# Designing a minibinder against UPF0102 protein KKF03_03970

The target is UPF0102 protein KKF03_03970 from a Patescibacteria bacterium.

Target sequence: MNVPRESNLANSKKQKSPAPHMQVGMDGEAVALEYIRLLGYKLYAQNVRLGHNEIDIIAFDPENRILVFIEVKSLKKSFGDYSPLANFTHFKKKKLFRAVRKWVAKNEYEEGYRVDLICVVGGKVSEHFKAITFE

Starting minibinder: MPGIFLEAFYFPFRGEPLRVVIVVDDDGDEPPDVVVSLRLPDGRTYKDLEKELEARIRAAARGKSIDEFMAIARRLVLEELARQ

Structure prediction before any mutation:
Amino acid sequence: MNVPRESNLANSKKQKSPAPHMQVGMDGEAVALEYIRLLGYKLYAQNVRLGHNEIDIIAFDPENRILVFIEVKSLKKSFGDYSPLANFTHFKKKKLFRAVRKWVAKNEYEEGYRVDLICVVGGKVSEHFKAITFE
Amino acid sequence: MPGIFLEAFYFPFRGEPLRVVIVVDDDGDEPPDVVVSLRLPDGRTYKDLEKELEARIRAAARGKSIDEFMAIARRLVLEELARQ
Repeated sequence: MNVPRESNLANSKKQKSPAPHMQVGMDGEAVALEYIRLLGYKLYAQNVRLGHNEIDIIAFDPENRILVFIEVKSLKKSFGDYSPLANFTHFKKKKLFRAVRKWVAKNEYEEGYRVDLICVVGGKVSEHFKAITFE
Repeated sequence: MPGIFLEAFYFPFRGEPLRVVIVVDDDGDEPPDVVVSLRLPDGRTYKDLEKELEARIRAAARGKSIDEFMAIARRLVLEELARQ
């Protein structure tokens, strides 16, 4: 399978096997990446900067044939009735959706897409909120 | 989304039709944010030049209206592509 159009750049996406003792405690983004891989999503890009904004993960969902822009929220522990969606403030959502709009514009992307939130707690995906919106 | 402005066109560049896209995001930050895409027909982009132009546009358009910002952005991109 061909890598996205960045193959002519020095930015190789090749993953090395980490040292055994460094596998412990994968960060939240790494946990989310493994999770979407197991869902069958195809990774397109990570940590994409769009001016002052950033998108954590861009992936393709082949079952629904759409791009998925993913925000990853990591917490050490769940705190009682604390909702991960409530912690995803209006300001943070606005920044994410503006980043997505700039990506779509920059790439002249005309197909379907959605925005998801993946919450990682204690090294595991605790929730995956699909198709969140911004009004 | 309010405050996002777009200009896109083709520019003949080194024998190929380069797709130029300029996106300006006026979300209240000063200066407005700008993203430039310089894409070949096969999908590759001139990433270093994109970043250089973005920085130059931000610097040159400081304190300008959005209309002036877009005009400066277009001019700087076209001037640089013509120099290459």

All structures and outcomes here are computed predictions, not laboratory measurements.

## The binder's loops and the target's Arg98 and Arg5

The first trial, Pro2→Arg in the binder's N-terminal loop, is predicted to be deleterious. The backbone of Pro2 hydrogen-bonds to the target's Arg98, whereas arginine finds no lasting partner. Elsewhere, the binder's Lys47 loses its salt bridge to the target's Glu6. A flexible, positive residue is probably a poor substitute for rigid proline beside a target arginine, and the starting sequence remains the working design.

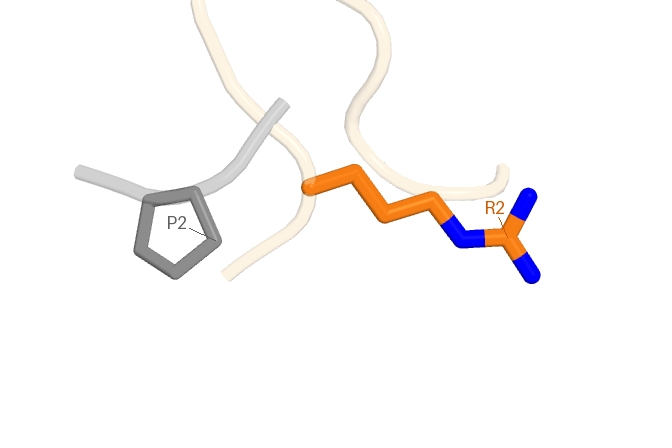
Pro2→Arg, with no target residue near enough to draw; close-ups show the old side chain in gray, the new one in orange and target residues in blue. In every panel, a dashed line is a polar contact in that particular model; only those that persist from model to model count as bonds in the text.

Asp27→Glu, in the loop after the binder's second strand, is predicted to be neutral. Aspartate forms salt bridges with the target's Lys94 and Arg98. The longer glutamate keeps the bridge to Lys94 and still rests against Arg98, but no longer pairs with its charge. This loop appears to tolerate either acid, and Asp27 stays.

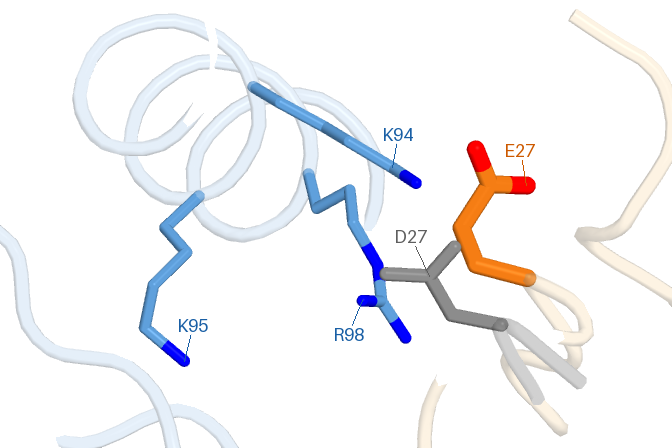
Asp27→Glu with the target's Lys94, Lys95 and Arg98.

Reversing a charge in the binder's fourth strand with Arg44→Asp is also predicted to be neutral. Arginine has no consistent contact here, while aspartate forms a salt bridge with the target's Arg5 and lies against its Leu9. The binder's Asp29 and Val35 also pick up the target's Lys94 and Lys102, respectively. Added contacts need not improve a design, and the swap is not kept.

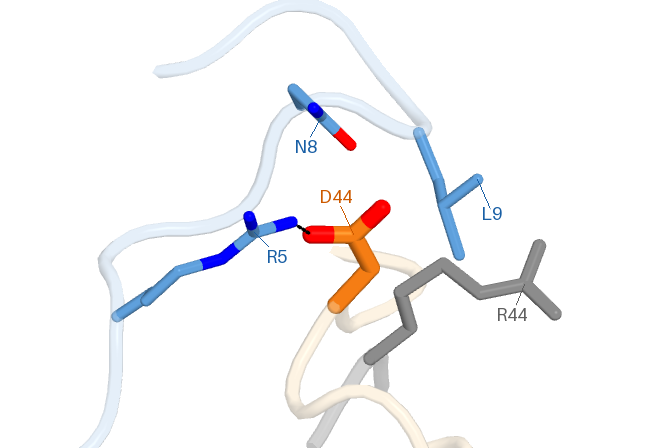
Arg44→Asp with the target's Arg5, Asn8 and Leu9.

## The binder's strands near the target's Asn107 and Glu108

Ala8→Val, in the first strand, is predicted to be strongly deleterious. Alanine only grazes the target's Glu108, yet with valine the binder can no longer be placed on the target with confidence. So faint a contact does not explain the result. The branched side chain may crowd the interface or disturb the binder's own packing.

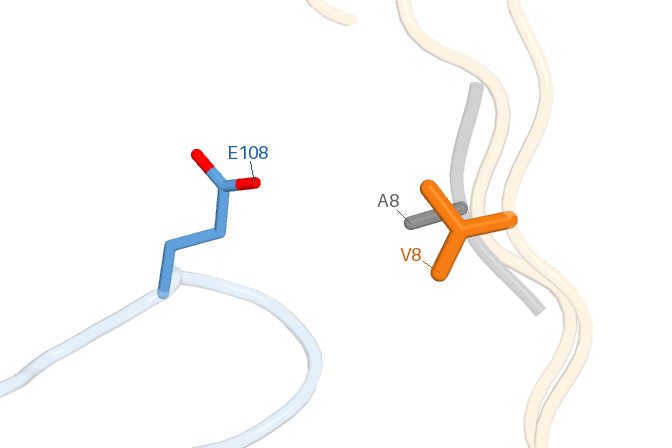
Ala8→Val with the target's Glu108.

In the third strand, Arg39→Asp is predicted to be strongly deleterious as well. Arginine donates a hydrogen bond to the target's Asn107, and the aspartate variant has no reliable bound arrangement. The swap shortens the side chain and brings a negative charge toward the neighboring Glu108 of the target, so both lost reach and repulsion are plausible causes.

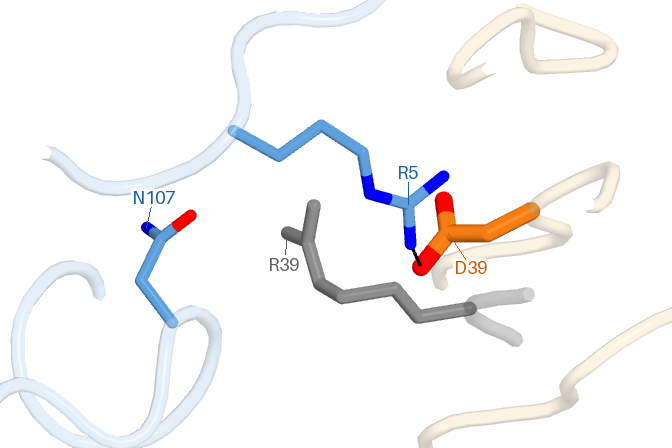
Arg39→Asp with the target's Arg5 and Asn107.

## The turn beside the target's N-terminal segment

Asp42→Asn, in the loop between the third and fourth strands, is predicted to be neutral. The backbone of Asp42 hydrogen-bonds to the target's Arg5, while asparagine makes no persistent contact. The binder's Arg19 also stops packing against the target's Glu108, and the bridge from binder Lys47 to target Glu6 disappears. These contacts seem individually dispensable, which suggests that losing the same bridge is not the whole story for Pro2→Arg.

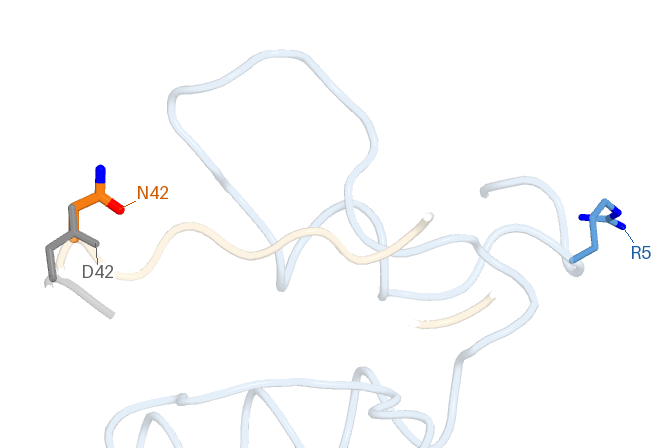
Asp42→Asn with the target's Arg5.

At the start of the fourth strand, Gly43→Trp is likewise predicted to be neutral. Glycine scarcely reaches the target's Arg5, whereas the large indole ring lies against its Asn2 and Pro4. The binder's Arg39 trades its hydrogen bond to the target's Asn107 for a salt bridge with Glu108. There seems to be room for bulk here but no reward for it, and the working design is still the starting sequence.

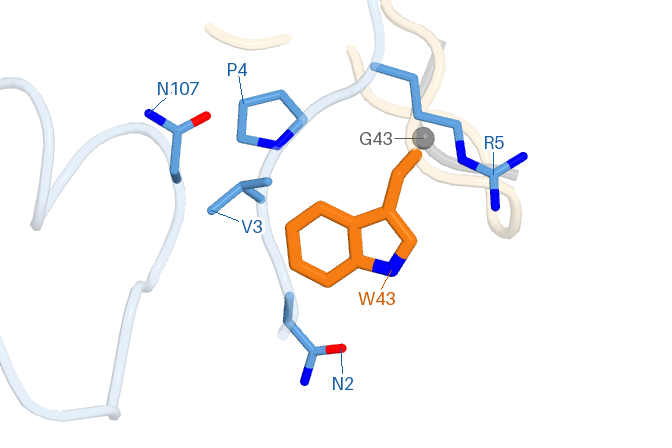
Gly43→Trp with the target's Asn2, Val3, Pro4, Arg5 and Asn107.

## The sheet facing the target's His52 loop and helix

Asp33→Glu, in the third strand, is predicted to be strongly deleterious, conservative as it looks. Aspartate nestles against the target's Gly51 and His52, hydrogen-bonds to the His52 backbone and forms a salt bridge with Lys102. Glutamate keeps the packing and bonds to His52 in a different way, but loses the backbone bond and the bridge. The binder's Lys47 and Glu50 also lose their bridges to the target's Glu6 and Lys106, and a new bond from the binder's Asp26 backbone to the target's Arg98 does not compensate. One extra methylene apparently puts the carboxylate out of position.

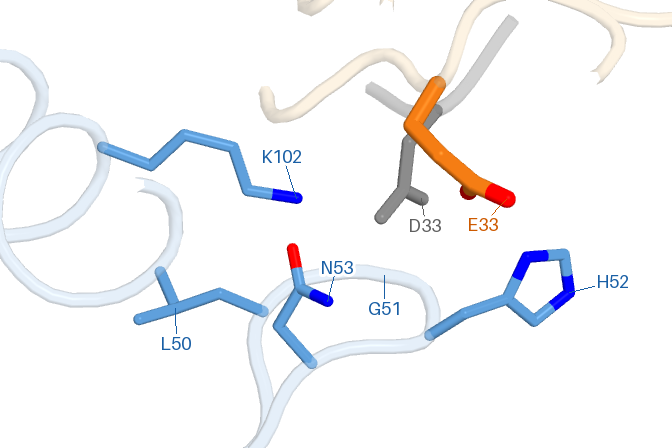
Asp33→Glu with the target's Leu50, Gly51, His52, Asn53 and Lys102.

Back at the other end of that strand, Arg39→Asn is predicted to be deleterious, though less so than aspartate. Asparagine does not sustain the hydrogen bond to the target's Asn107 or find another partner. The binder's Asp33 gains a bond to the target's His52, while its Lys47 loses the bridge to the target's Glu6. Taken together, the two replacements suggest that this position needs arginine's length or positive charge, and that a negative charge adds a further penalty.

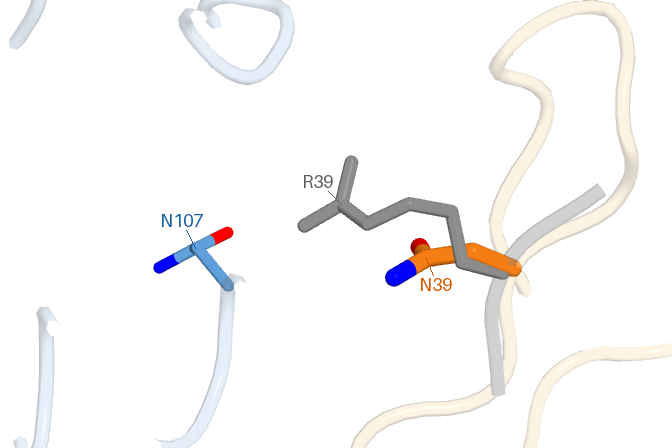
Arg39→Asn with the target's Asn107.

Val23→Asp, in the second strand, is predicted to be strongly deleterious. Valine sits against Ala105 on the target's helix, and with aspartate no dependable complex emerges. Although the helix is rich in lysine and arginine, this particular spot is nonpolar. A carboxylate would probably shed water there without gaining a partner, and aspartate also suits a β-strand less well than valine does.

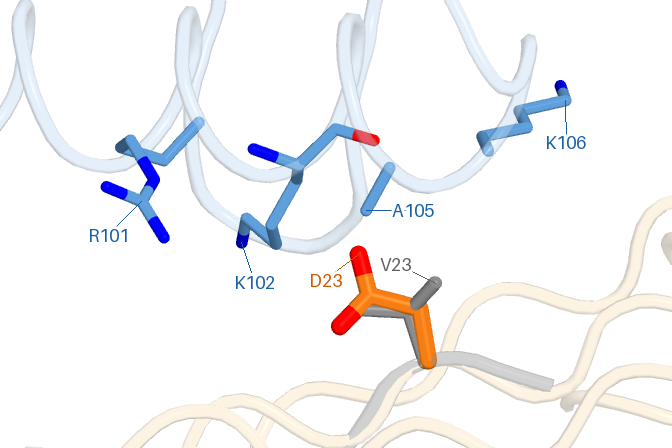
Val23→Asp, laid onto the earlier design's pose, with the target's Arg101, Lys102, Ala105 and Lys106.

Ser37→Gly, in the third strand, is predicted to be beneficial. Serine presses against the target's Lys106, while glycine only brushes it. The more telling change is at the binder's Arg39, which exchanges its hydrogen bond to the target's Asn107 for packing against that residue, a hydrogen bond to the Lys106 backbone and a salt bridge with Glu108. Removing the serine side chain may let the sheet settle more closely against the end of the helix. Gly37 is carried into the working design.

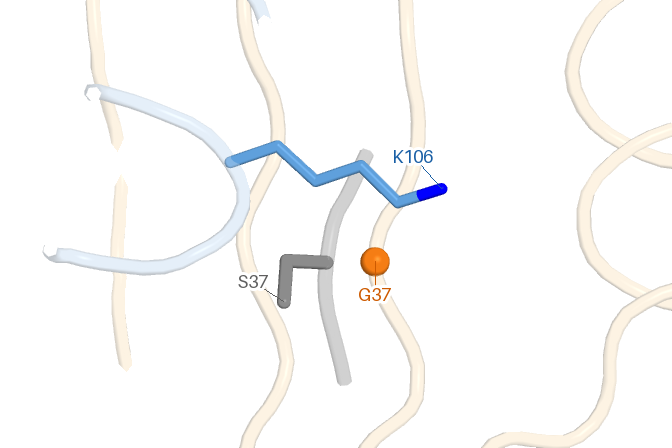
Ser37→Gly with the target's Lys106.

On this new background, the second-strand swap Val21→Glu is predicted to be strongly deleterious. Valine packs against the target's Lys106 and Glu108, and the glutamate variant yields no trustworthy binding geometry. Pairing with the lysine might seem possible, but the swap more likely removes a snug nonpolar contact and sets one acid beside another. Val21 stays.

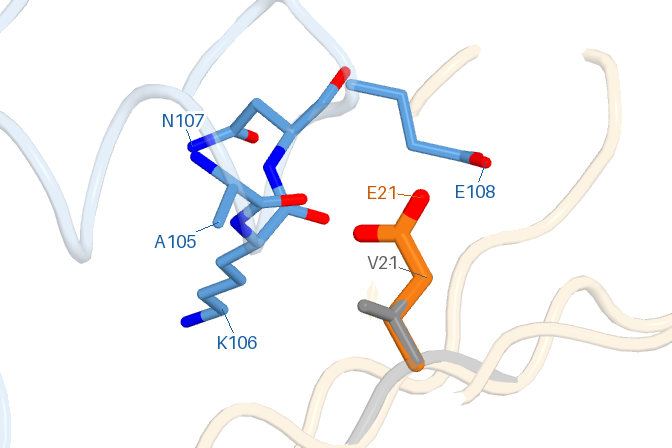
Val21→Glu, laid onto the earlier design's pose, with the target's Ala105, Lys106, Asn107 and Glu108.

Leu6→Lys, in the first strand, is predicted to be beneficial. Leucine makes only glancing contact with the target's Ala105, whereas lysine reaches Glu108 and forms a salt bridge. Little packing is given up, and the new charge joins the binder's Arg19 and Arg39 around the same target acid, which plausibly accounts for the gain. The working design now carries Leu6→Lys + Ser37→Gly.

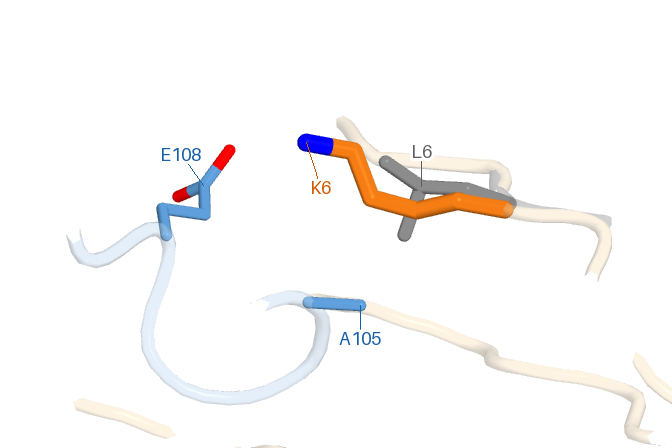
Leu6→Lys with the target's Ala105 and Glu108.

## Around the target's Leu9, Lys106, His52 and Arg98

Arg44→Asn, in the fourth strand, is predicted to be neutral. In the working design, Arg44 now lies against the target's Leu9. Asparagine preserves that contact and adds a hydrogen bond to the target's Ser7. With positive, negative and uncharged side chains all tolerated, charge seems to matter little here, and arginine is retained.

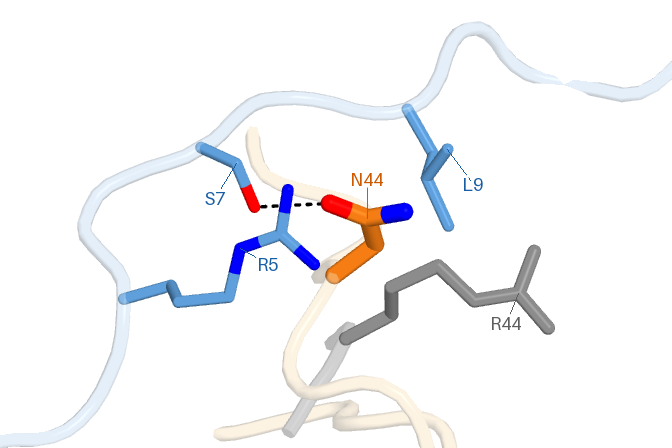
Arg44→Asn with the target's Arg5, Ser7 and Leu9.

For Val36→Ile, in the third strand, the predicted effect is again neutral. Both side chains have only marginal contact with the target's Lys106. Side chains alternate sides along a strand, so this one probably points away from the binding face, where an extra carbon offers the interface nothing. The swap is not adopted.

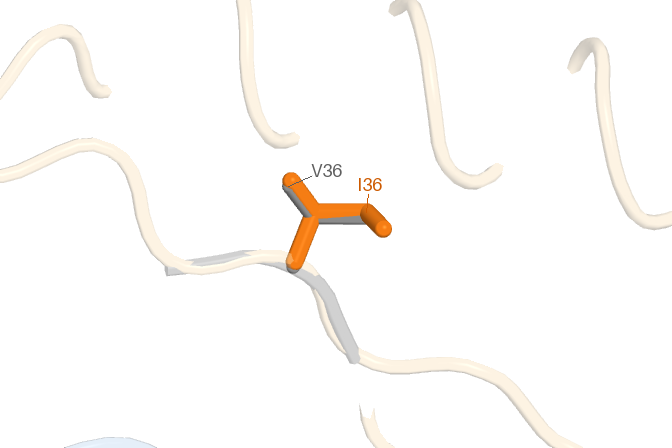
Val36→Ile, with no target residue near enough to draw.

Arg58→His, in the binder's first helix, is predicted to be neutral too. Arginine skims the target's Gly51 and His52, and histidine skims only His52. The binder's Asp33 gains a hydrogen bond to that target histidine without evident benefit. Position 58 appears too peripheral for this change in size and charge to count, and Arg58 remains.

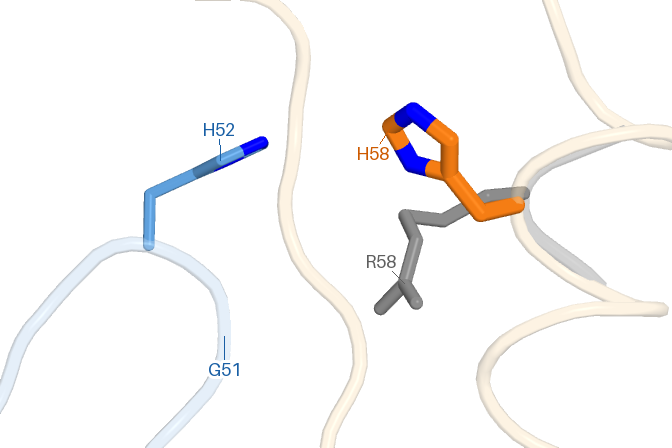
Arg58→His with the target's Gly51 and His52.

In the loop after the second strand, Asp26→Leu is predicted to be neutral. Aspartate hardly meets the target's Arg98, and leucine has no regular contact. Nearby contacts shuffle: the binder's Met1 settles on the target's Phe97 and Arg98, its Asp29 pairs with the target's Lys94, and its Ile4 leaves the target's Arg101. The changes may offset one another, and the working design keeps Asp26.

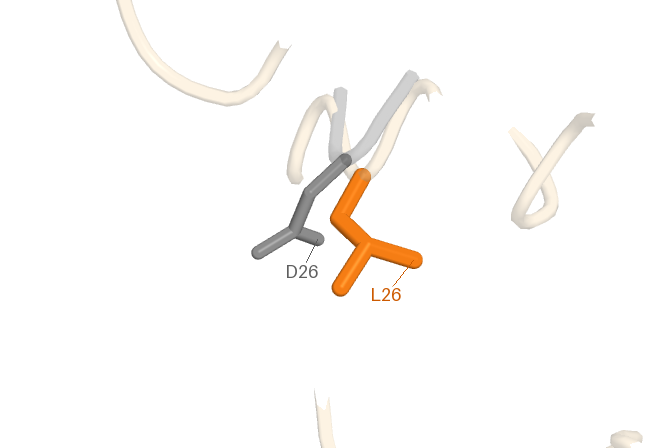
Asp26→Leu, with no target residue near enough to draw.

Asp33→Tyr, in the third strand, is predicted to be deleterious. Tyrosine still covers the target's Gly51 and His52 but forms neither the bond to the His52 backbone nor the bridge to Lys102. The binder's Val23 also loses contact with the target's Lys106. The binder's Lys51 bonds to the backbone of the target's Arg49, but comes close to the like charge of Lys106. Glutamate and tyrosine forfeit the same polar interactions at position 33, suggesting that aspartate's exact geometry matters. The contacts do not clearly explain why tyrosine's penalty is the milder one.

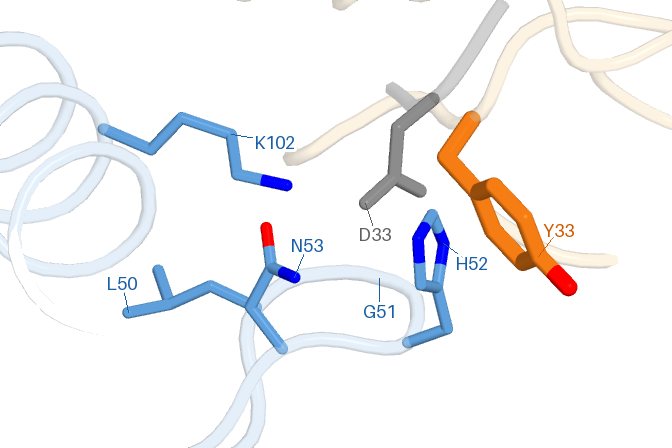
Asp33→Tyr with the target's Leu50, Gly51, His52, Asn53 and Lys102.

## The complete interface

The best design carries Leu6→Lys + Ser37→Gly. It is predicted to be far better than the starting design, and its interface is modelled with confidence.

Final minibinder: MPGIFKEAFYFPFRGEPLRVVIVVDDDGDEPPDVVVGLRLPDGRTYKDLEKELEARIRAAARGKSIDEFMAIARRLVLEELARQ

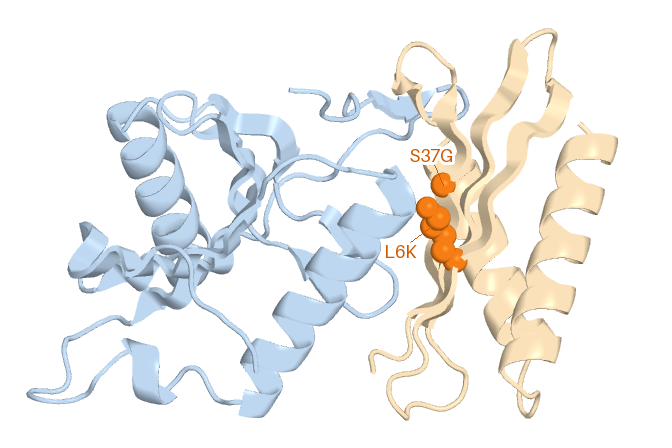
The whole final complex, with the target in pale blue, the binder in pale orange and the side chains that differ from the start as orange spheres.

The predictions favor a binder sheet that fits closely against the target's helix around Ala105 and Lys106. Compact nonpolar side chains suit binder positions 21 and 23, where acids are strongly disfavored. Small residues help nearby: glycine is preferred to serine at 37, and alanine to valine at 8.

Around that center, the predictions favor well-placed charges. The target's Glu108 is met by long, positive side chains at binder positions 6, 19 and 39, and short replacements at 39 are best avoided. Position 33 calls for aspartate, which reaches both the His52 backbone and Lys102 of the target, as neither glutamate nor tyrosine does. The binder's Asp25 pairs with the target's Arg98 and Lys102, and its Glu50 with Lys106, although neither acid is tested by a swap. Arginine is disfavored at binder position 2, near the target's Arg98.

The binder's Leu40 and residues 44 to 47 also hold the target's stretch from Glu6 to Leu9, partly through backbone hydrogen bonds. The swaps tried at binder positions 26, 27, 36, 42, 43, 44 and 58 make no appreciable predicted difference, even when they add contacts. What the predictions reward is a close fit at the target's helix and positive charge within reach of its Glu108.